# Fitting a minibinder to the helical face of a Geovibrio protease

How does a small protein grip a surface that is mostly oily, yet dotted with charges? That is the problem posed by this site on the JDVT-CTERM system CAAX-type protease from Geovibrio, where helices display aliphatic and aromatic side chains alongside a few arginines and glutamates. All structures and binding effects described here are computed, and none has been measured.

Target sequence: MERKNIILLTAFSLGAAYFGARILFLGGSFVFDSSKVLRYLLLAPVAEELFFRGVMQEWLERLKLPSLYAVSSANIAVSVVFAVFHLWGGESLHAFLVFFPSVVFGCLYSEYRSVLPCVLCHAFYNLNVMIV

Starting binder, 75 residues: YLHQIKMAVLIGNFILKDVDDDDDDGDENEKRLRRYKEYFSIFLIVQLYFAEQDTDDEDELQEMTNIVVNAIADL

The predicted pose of the binder on its target:
């Protein structure tokens, strides 16, 4: 199995496992809310991944920074900035939940060299806003 | 949102200047610069859109609008 397919499968599986845990063990319920679709499933994932992966990580990875396993130094740097952006929105507890997904999106970008898988995974993770 | 927009403009402008200063001879680098400008603009516009929905302070909204408009106009 190709490495990029393993990383993609792992990324979506982590999200699915988290949603399963919330619903089965933490008392969450999935409630579809069509008013959240445009903002959280379309605009935010697209705009954020275009900038953070399509610009910042793409630019940083041209600097040939060292990698640790599948996680490049560029990925970590971009993920720190991503978390800081979300902290300024008053999401202190959420910021720790944002850093690790950002690392996953960065791994997808490093393997695929395309923003599309990052956007899809990000949108999938944002389904979290529909678990109440 | 004001802090996020200010930081995005600083980071975006730094990256765009670095790419612009590094070259001028390659067609691929010109395409990369154009792509970065497009992605940066889309991000700023979407952030401003969210800020308009979430921010009640008219002075803060006006400042964010001016920052985004000026940043895009300079591209």
């Amino acid at each position: 199995m190709e490495r990029k397919n393993i990383i993609l499968l792992t990324a979506f599986s982590l999200g699915a496992a988290y949603f399963g845990a919330r619903i089965l063990f933490l008392g969450g319920s999935f409630v579809f809310d069509s008013s959240k679709v445009l903002r959280y499933l379309l605009l935010a994932p697209v705009a954020e991944e275009l900038f953070f992966r399509g610009v910042m990580q793409e630019w940083l990875e041209r600097l040939k920074l060292p990698s640790l396993y599948a996680v490049s130094s560029a990925n970590i740097a971009v993920s720190v900035v991503f978390a800081v952006f979300h902290l300024w929105g008053g999401e202190s507890l959420h910021a720790f939940l944002v850093f690790f997904p950002s690392v996953v999106f960065g791994c997808l970008y490093s393997e695929y060299r395309s923003v599309l898988p990052c956007v899809l995974c990000h949108a999938f993770y944002n389904l979290n806003v529909m678990i109440v | 949102y004001l802090h996020q927009i200010k930081m995005a403009v600083l980071i975006g402008n730094f990256i765009l200047k670095d790419v612009d200063d590094d070259d001028d001879d390659g067609d691929e680098n010109e395409k990369r610069l154009r792509r970065y400008k497009e992605y940066f603009s889309i991000f700023l516009i979407v952030q401003l859109y969210f800020a308009e929905q979430d921010t009640d302070d008219e002075d803060e909204l006006q400042e964010m609008t001016n920052i985004v408009v000026n940043a895009i106009a300079d591209l």

The binder meets the site mainly through its first and second helices. Each step mutates the running best, initially the starting binder, and is compared with it. Mutations carry forward only when a step produces a new running best.

## The edges near target Arg62 and Arg39

Step 1. Is Val19Trp + Arg32Glu likely to be harmful to binding?

Prediction: Yes, likely harmful. On the binder's first helix, Val19 only grazes target Trp59, whereas tryptophan rests against target Trp59 and Arg62. On the second helix, Glu32 turns a like-charge pairing with target Arg62 into a salt bridge, and elsewhere binder Ile11 gains contact with target Phe51. However, binder Tyr36 loses both its packing and its backbone hydrogen bond with target Trp59. The bulky new ring may disturb that arrangement, though neither mutation is tested alone.

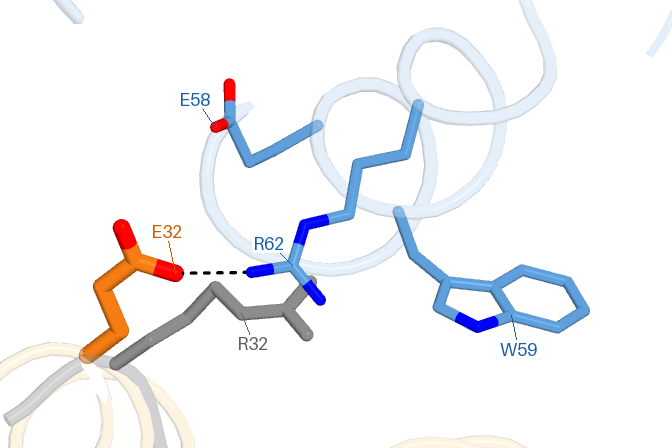
Arg32Glu beside target Glu58, Trp59 and Arg62, with the old side chain gray, the new one orange and target residues blue. Throughout, dashed lines are the polar contacts of just the one model drawn; some don't hold up in repeat predictions, and the text doesn't count them.

Step 2. What's the effect of Phe50Leu + Glu58Pro on binding to the target?

Prediction: Neutral. Binder Phe50, on the second helix, lies across target Arg39, Leu43 and Ala44, while the smaller leucine reaches only the arginine. Binder Ala8 also loses contact with target Phe85, so some packing appears dispensable. Binder position 58, in the third helix, has no stable contact either way.

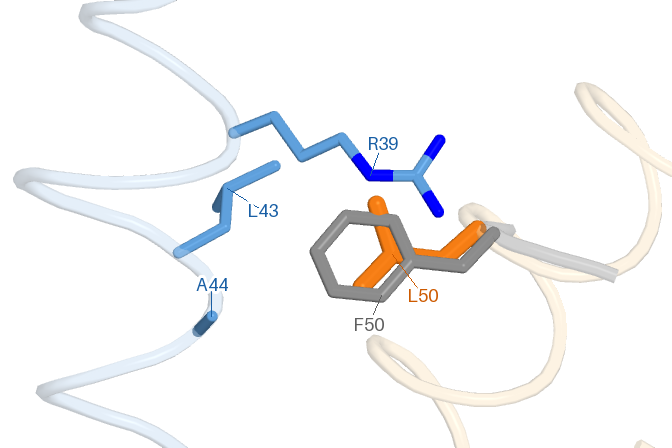
Phe50Leu with target Arg39, Leu43 and Ala44.

Step 3. If you try Tyr49Arg + Asp54Ala in the binder, what outcome for binding do you anticipate?

Prediction: Essentially no change. These second-helix mutations remove the tyrosine's packing against target Leu43 and the aspartate's salt bridge to target Arg39, and neither replacement finds a lasting partner. A salt bridge at an interface edge may contribute little because water competes for both charges.

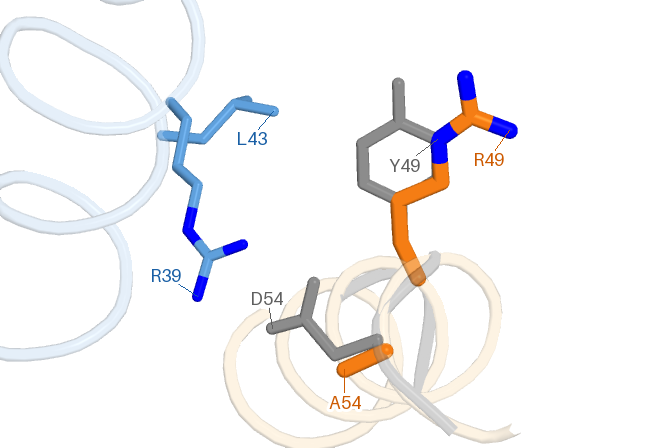
Tyr49Arg + Asp54Ala with target Arg39 and Leu43.

Step 4. Is Phe14Leu + Phe50Leu likely to harm binding?

Prediction: No, likely neutral. Leucine at binder position 14, on the first helix, preserves the phenylalanine's contact with target Trp59, suggesting that a ring is unnecessary there. Phe50Leu again keeps target Arg39 and gives up Leu43 and Ala44.

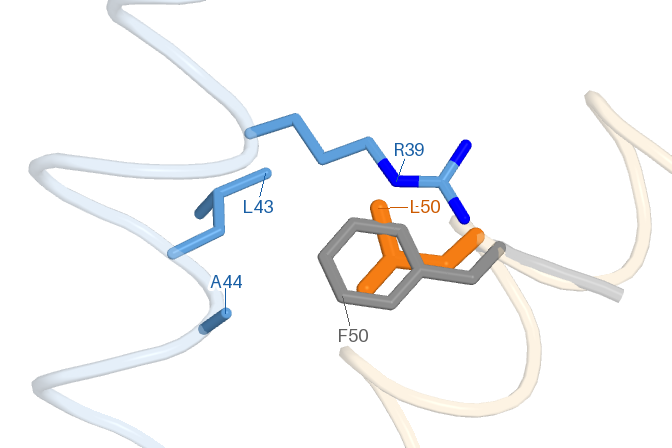
Phe50Leu beside target Arg39, Leu43 and Ala44.

Step 5. How does Asp18Met + Phe50Glu affect binding?

Prediction: Neutral. Methionine on the first helix still leans on target Trp59 but drops the aspartate's hydrogen bond to it. Binder Glu50 forms a salt bridge with target Arg39, while losing target Leu43 and Ala44 and sitting near the like charge of target Glu48. The gain and losses may cancel.

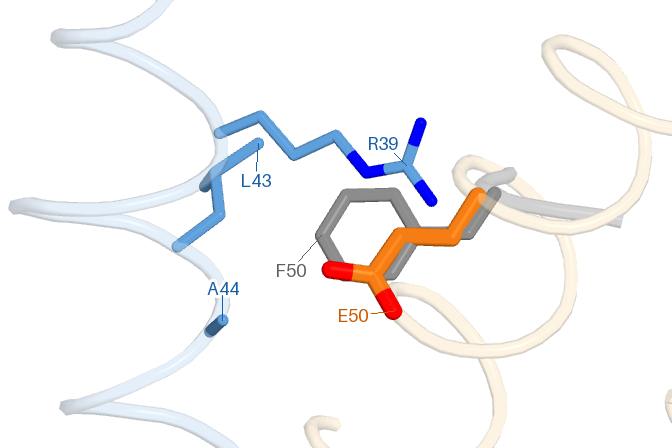
Phe50Glu with target Arg39, Leu43 and Ala44.

## The aromatic patch around target Phe51, Phe85 and Trp88

Step 6. What outcome for binding do you anticipate from Gly12Leu + Phe43Ala?

Prediction: A decline. Binder Phe43 projects from the second helix into a cluster of target Ala47, Glu48, Phe51, Phe52 and Phe85, of which alanine reaches only Ala47. On the first helix, Gly12Leu swaps a glancing contact with target Phe51 for one with Val55, and binder Ile11 picks up target Phe51. Removing the ring from this largely hydrophobic cluster is the likeliest cause, although the leucine could contribute.

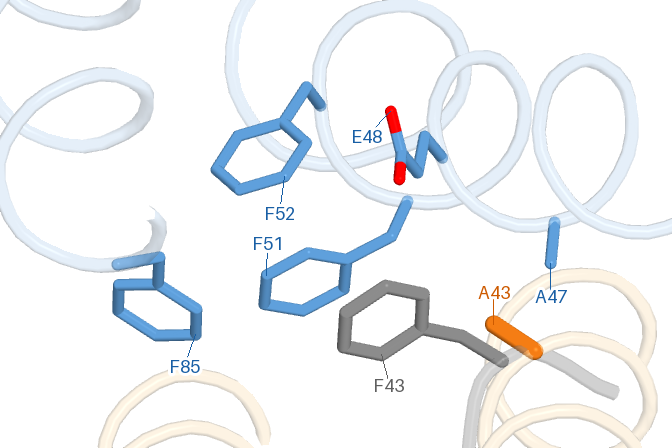
Phe43Ala among target Ala47, Glu48, Phe51, Phe52 and Phe85.

Step 7. Is Met7Phe + Leu75Met likely to be harmful to binding?

Prediction: No, likely beneficial. Binder Met7, on the first helix, touches target Phe85 and Trp88, and phenylalanine keeps both while extending to target Val81. Position 75, at the binder's tail, has no persistent contact before or after. A broad ring covering more hydrophobic surface is a plausible explanation, but its effect is not isolated. Both mutations enter the running best.

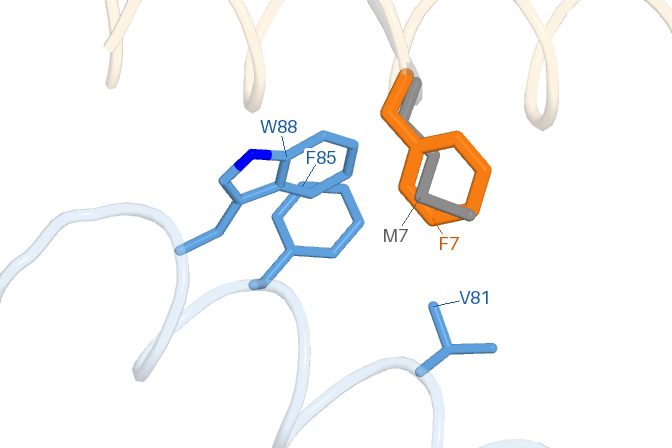
Met7Phe with target Val81, Phe85 and Trp88.

Step 8. What's the effect of Tyr1Ser + Glu30Ala on binding?

Prediction: Positive, and strongly so. At the binder's N-terminus, Tyr1 hydrogen-bonds to target Arg39, whereas serine merely brushes target Trp88. Position 30, on the second helix, has no regular target partner in either form. Elsewhere, binder Phe7 gains target Val84, binder Ala8 loses target Phe51, and binder Gln53 recovers a hydrogen bond to target Arg39 seen in the starting design.

These shifts do not readily explain so large a gain. Alanine may stabilize the helix, or the smaller terminus may let the binder settle differently. Both mutations join the running best.

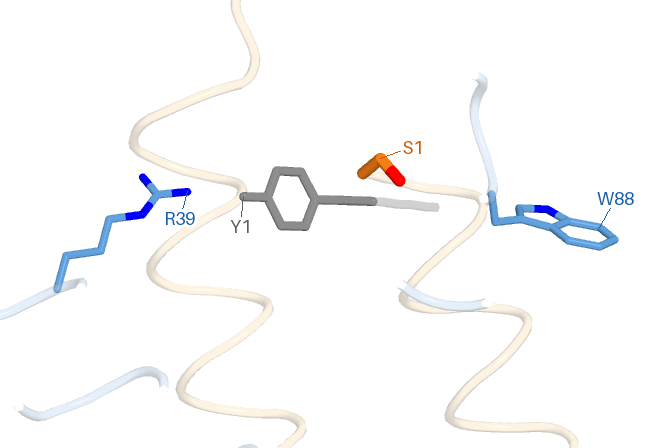
Tyr1Ser with target Arg39 and Trp88.

## Along the binder's two contact helices

Step 9. If you try Arg35Ile + Phe50Leu, what do you expect for binding?

Prediction: Essentially no change. Binder Arg35, on the second helix, only skims target Glu58, and isoleucine makes no lasting contact. Phe50Leu once more retains only target Arg39. Binder Gln53 loses its hydrogen bond to that arginine, while binder Gln4 gains contact with target Gly89.

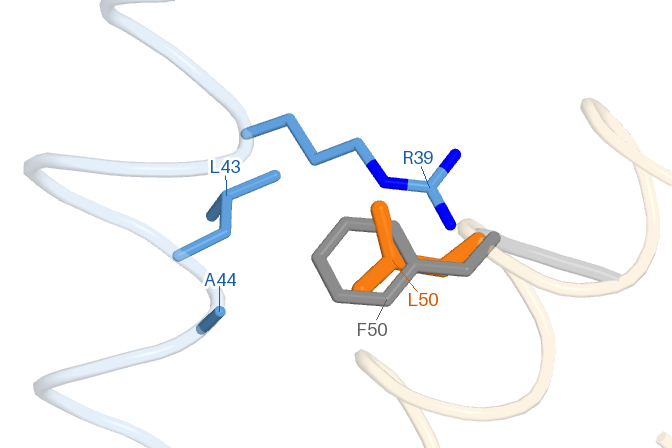
Phe50Leu near target Arg39, Leu43 and Ala44.

Step 10. Is Phe7Gln + Val46Thr likely to hurt binding?

Prediction: No, likely neutral. In the running best, Phe7 sits against target Val81 and Val84, while glutamine lies on target Phe85 and Trp88 instead. An amide can stack on aromatic rings, which may compensate. On the second helix, threonine is shaped much like valine and keeps its contacts with target Leu43 and Ala47.

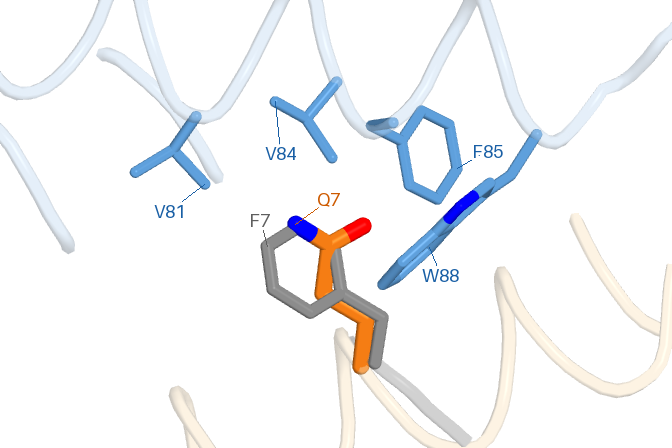
Phe7Gln with target Val81, Val84, Phe85 and Trp88.

Step 11. What does Tyr36Lys + Asp54Gln do to binding?

Prediction: Neutral. Binder Tyr36, on the second helix, covers target Val55, Glu58 and Trp59, hydrogen-bonding to the glutamate and the tryptophan's backbone. Lysine still touches target Val55, bonds to the backbone of target Gly54 and Val55, and forms a salt bridge with target Glu58, as binder Arg32 now does too. These polar links may offset the losses: Asp54Gln removes the salt bridge to target Arg39, binder Gln53 releases the same arginine, and binder Ile11 leaves target Met56.

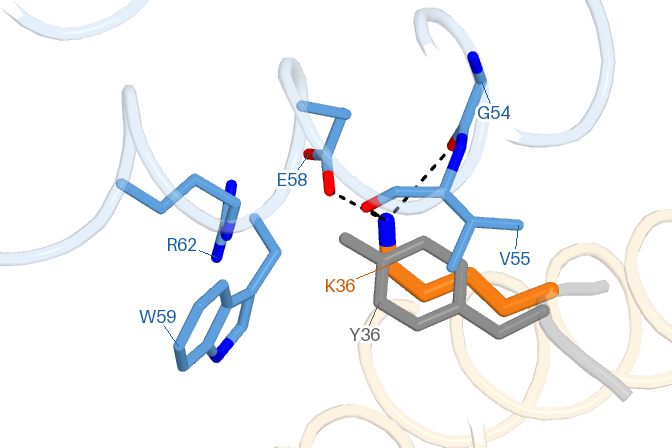
Tyr36Lys with target Gly54, Val55, Glu58, Trp59 and Arg62.

Step 12. What do you anticipate for binding with Tyr49Phe + Asp54Val?

Prediction: Essentially no change. Phenylalanine meets target Leu43 as tyrosine does, so the hydroxyl seems unnecessary. Valine cannot keep the salt bridge to target Arg39, and the hydrogen bond from binder Gln53 also disappears, again suggesting that these links add little.

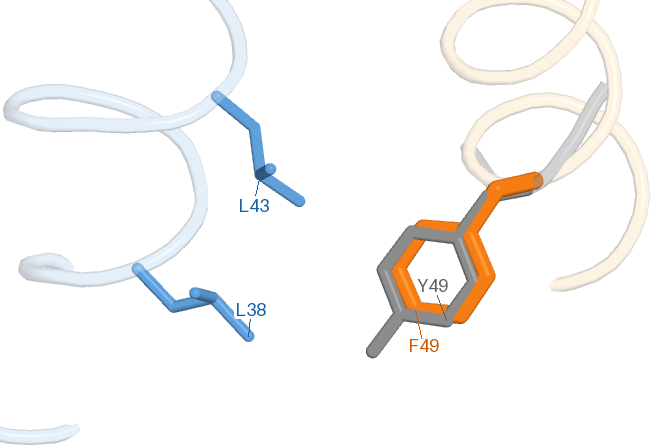
Tyr49Phe with target Leu38 and Leu43.

Step 13. Is His3Pro + Arg35Ile likely to be harmful to binding?

Prediction: No, likely neutral. Proline takes over the histidine's contact with target Trp88. It often breaks helices, but is probably tolerated here because it falls at the start of the first one. Arg35Ile gives up only a faint contact with target Glu58.

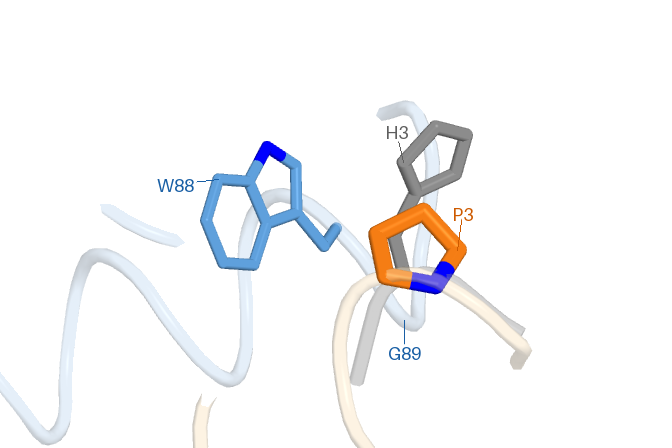
His3Pro with target Trp88 and Gly89.

Step 14. What's the effect of Phe40Tyr + Asp54Gln on binding?

Prediction: Neutral. Either ring at position 40, on the binder's second helix, rests against target Phe51, so there appears to be room for a hydroxyl. Binder Gln54 barely reaches target Arg39, which loses both the salt bridge and the hydrogen bond from binder Gln53. Binder Gln4 adds a contact with target Gly89.

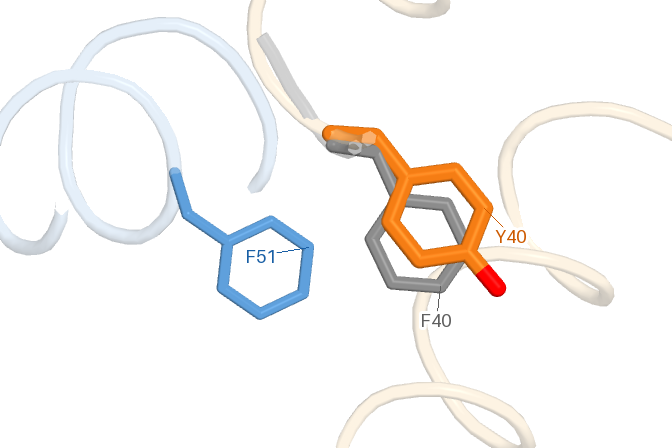
Phe40Tyr with target Phe51.

Step 15. If you try Val19Ala + Tyr39Trp, how do you expect binding to respond?

Prediction: Essentially no change. Alanine forfeits only the valine's marginal contact with target Trp59. On the second helix, tryptophan covers the same target residues as tyrosine, namely Leu50, Gly54 and Val55, so the larger ring finds no new partner.

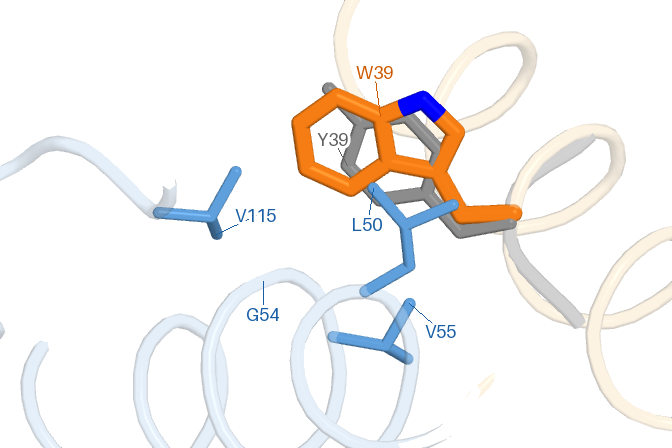
Tyr39Trp with target Leu50, Gly54, Val55 and Val115.

Step 16. Is Phe7Ile + Phe14Leu likely to harm binding?

Prediction: No, likely neutral. Binder Ile7 contacts target Trp88 in place of Val81 and Val84, and binder Leu14 stays on target Trp59. Position 7 seems to have alternative surfaces within reach, which may explain its tolerance of different shapes.

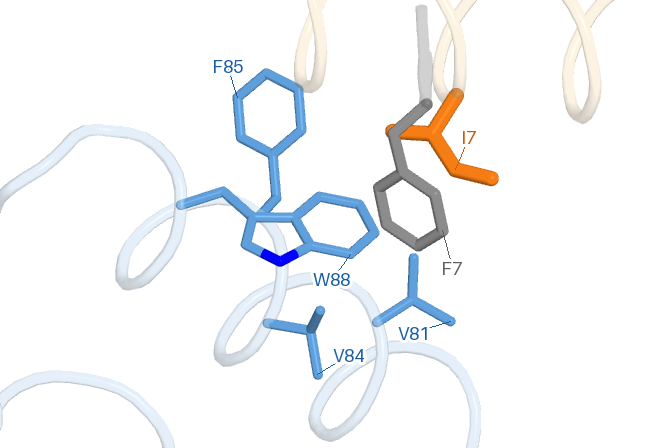
Phe7Ile with target Val81, Val84, Phe85 and Trp88.

Step 17. How does Tyr39Gln + Ile42Val affect binding?

Prediction: Neutral. Glutamine gives up the ring's packing against target Gly54 and Val55, but stays on target Leu50 and hydrogen-bonds to the backbone of target Leu50 and Gly54. Those bonds may make up for the lost surface. One helical turn along, binder Val42 preserves the isoleucine's contact with target Leu50.

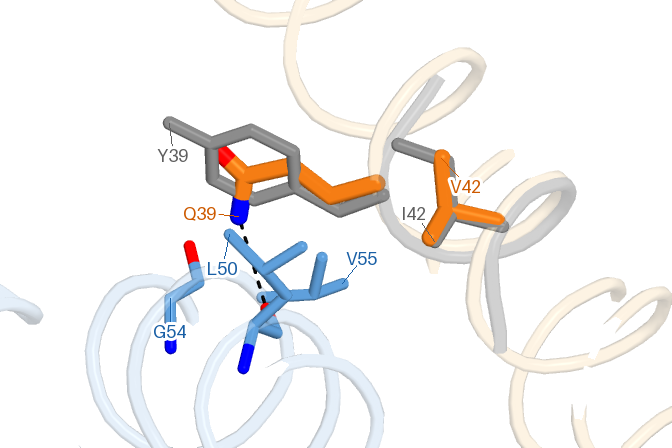
Tyr39Gln + Ile42Val with target Leu50, Gly54 and Val55.

## The interface as a whole

The best design overall carries Tyr1Ser + Met7Phe + Glu30Ala + Leu75Met, from steps 7 and 8. It is predicted to bind far better than the starting binder, and its interface is modelled with confidence.

Final sequence: SLHQIKFAVLIGNFILKDVDDDDDDGDENAKRLRRYKEYFSIFLIVQLYFAEQDTDDEDELQEMTNIVVNAIADM

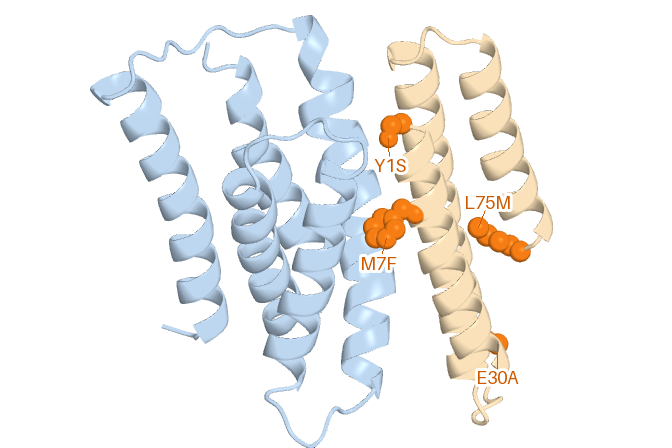
The final complex, with the target pale blue, the binder pale orange and side chains that differ from the start as orange spheres.

What does this target want from a binder? The predictions favor a hydrophobic face built from two helices, with a large ring at binder position 43 reaching target Phe51, Phe52 and Phe85. Binder Gln4, Ile11 and Ile15 also line the interface, though they are never mutated. The favored gains come in pairs: binder Phe7 with Met75, and especially Ser1 with Ala30, which have almost no direct contact with the target. Once those are in place, designs with glutamine or isoleucine at position 7 fare about as well.

Around this core, the predictions accept varied chemistry. Binder position 14 takes phenylalanine or leucine, position 40 phenylalanine or tyrosine, and positions 36 and 39 either a ring or a long polar side chain that bonds to the target backbone. Binder positions 49, 50 and 54, near target Arg39, can shed contacts at little predicted cost.

The predictions disfavor shrinking Phe43 to alanine while enlarging Gly12, and combining tryptophan at binder position 19 with glutamate at 32. No step that adds a salt bridge improves predicted binding, so a new charge pair is best judged together with what happens to the packing around it.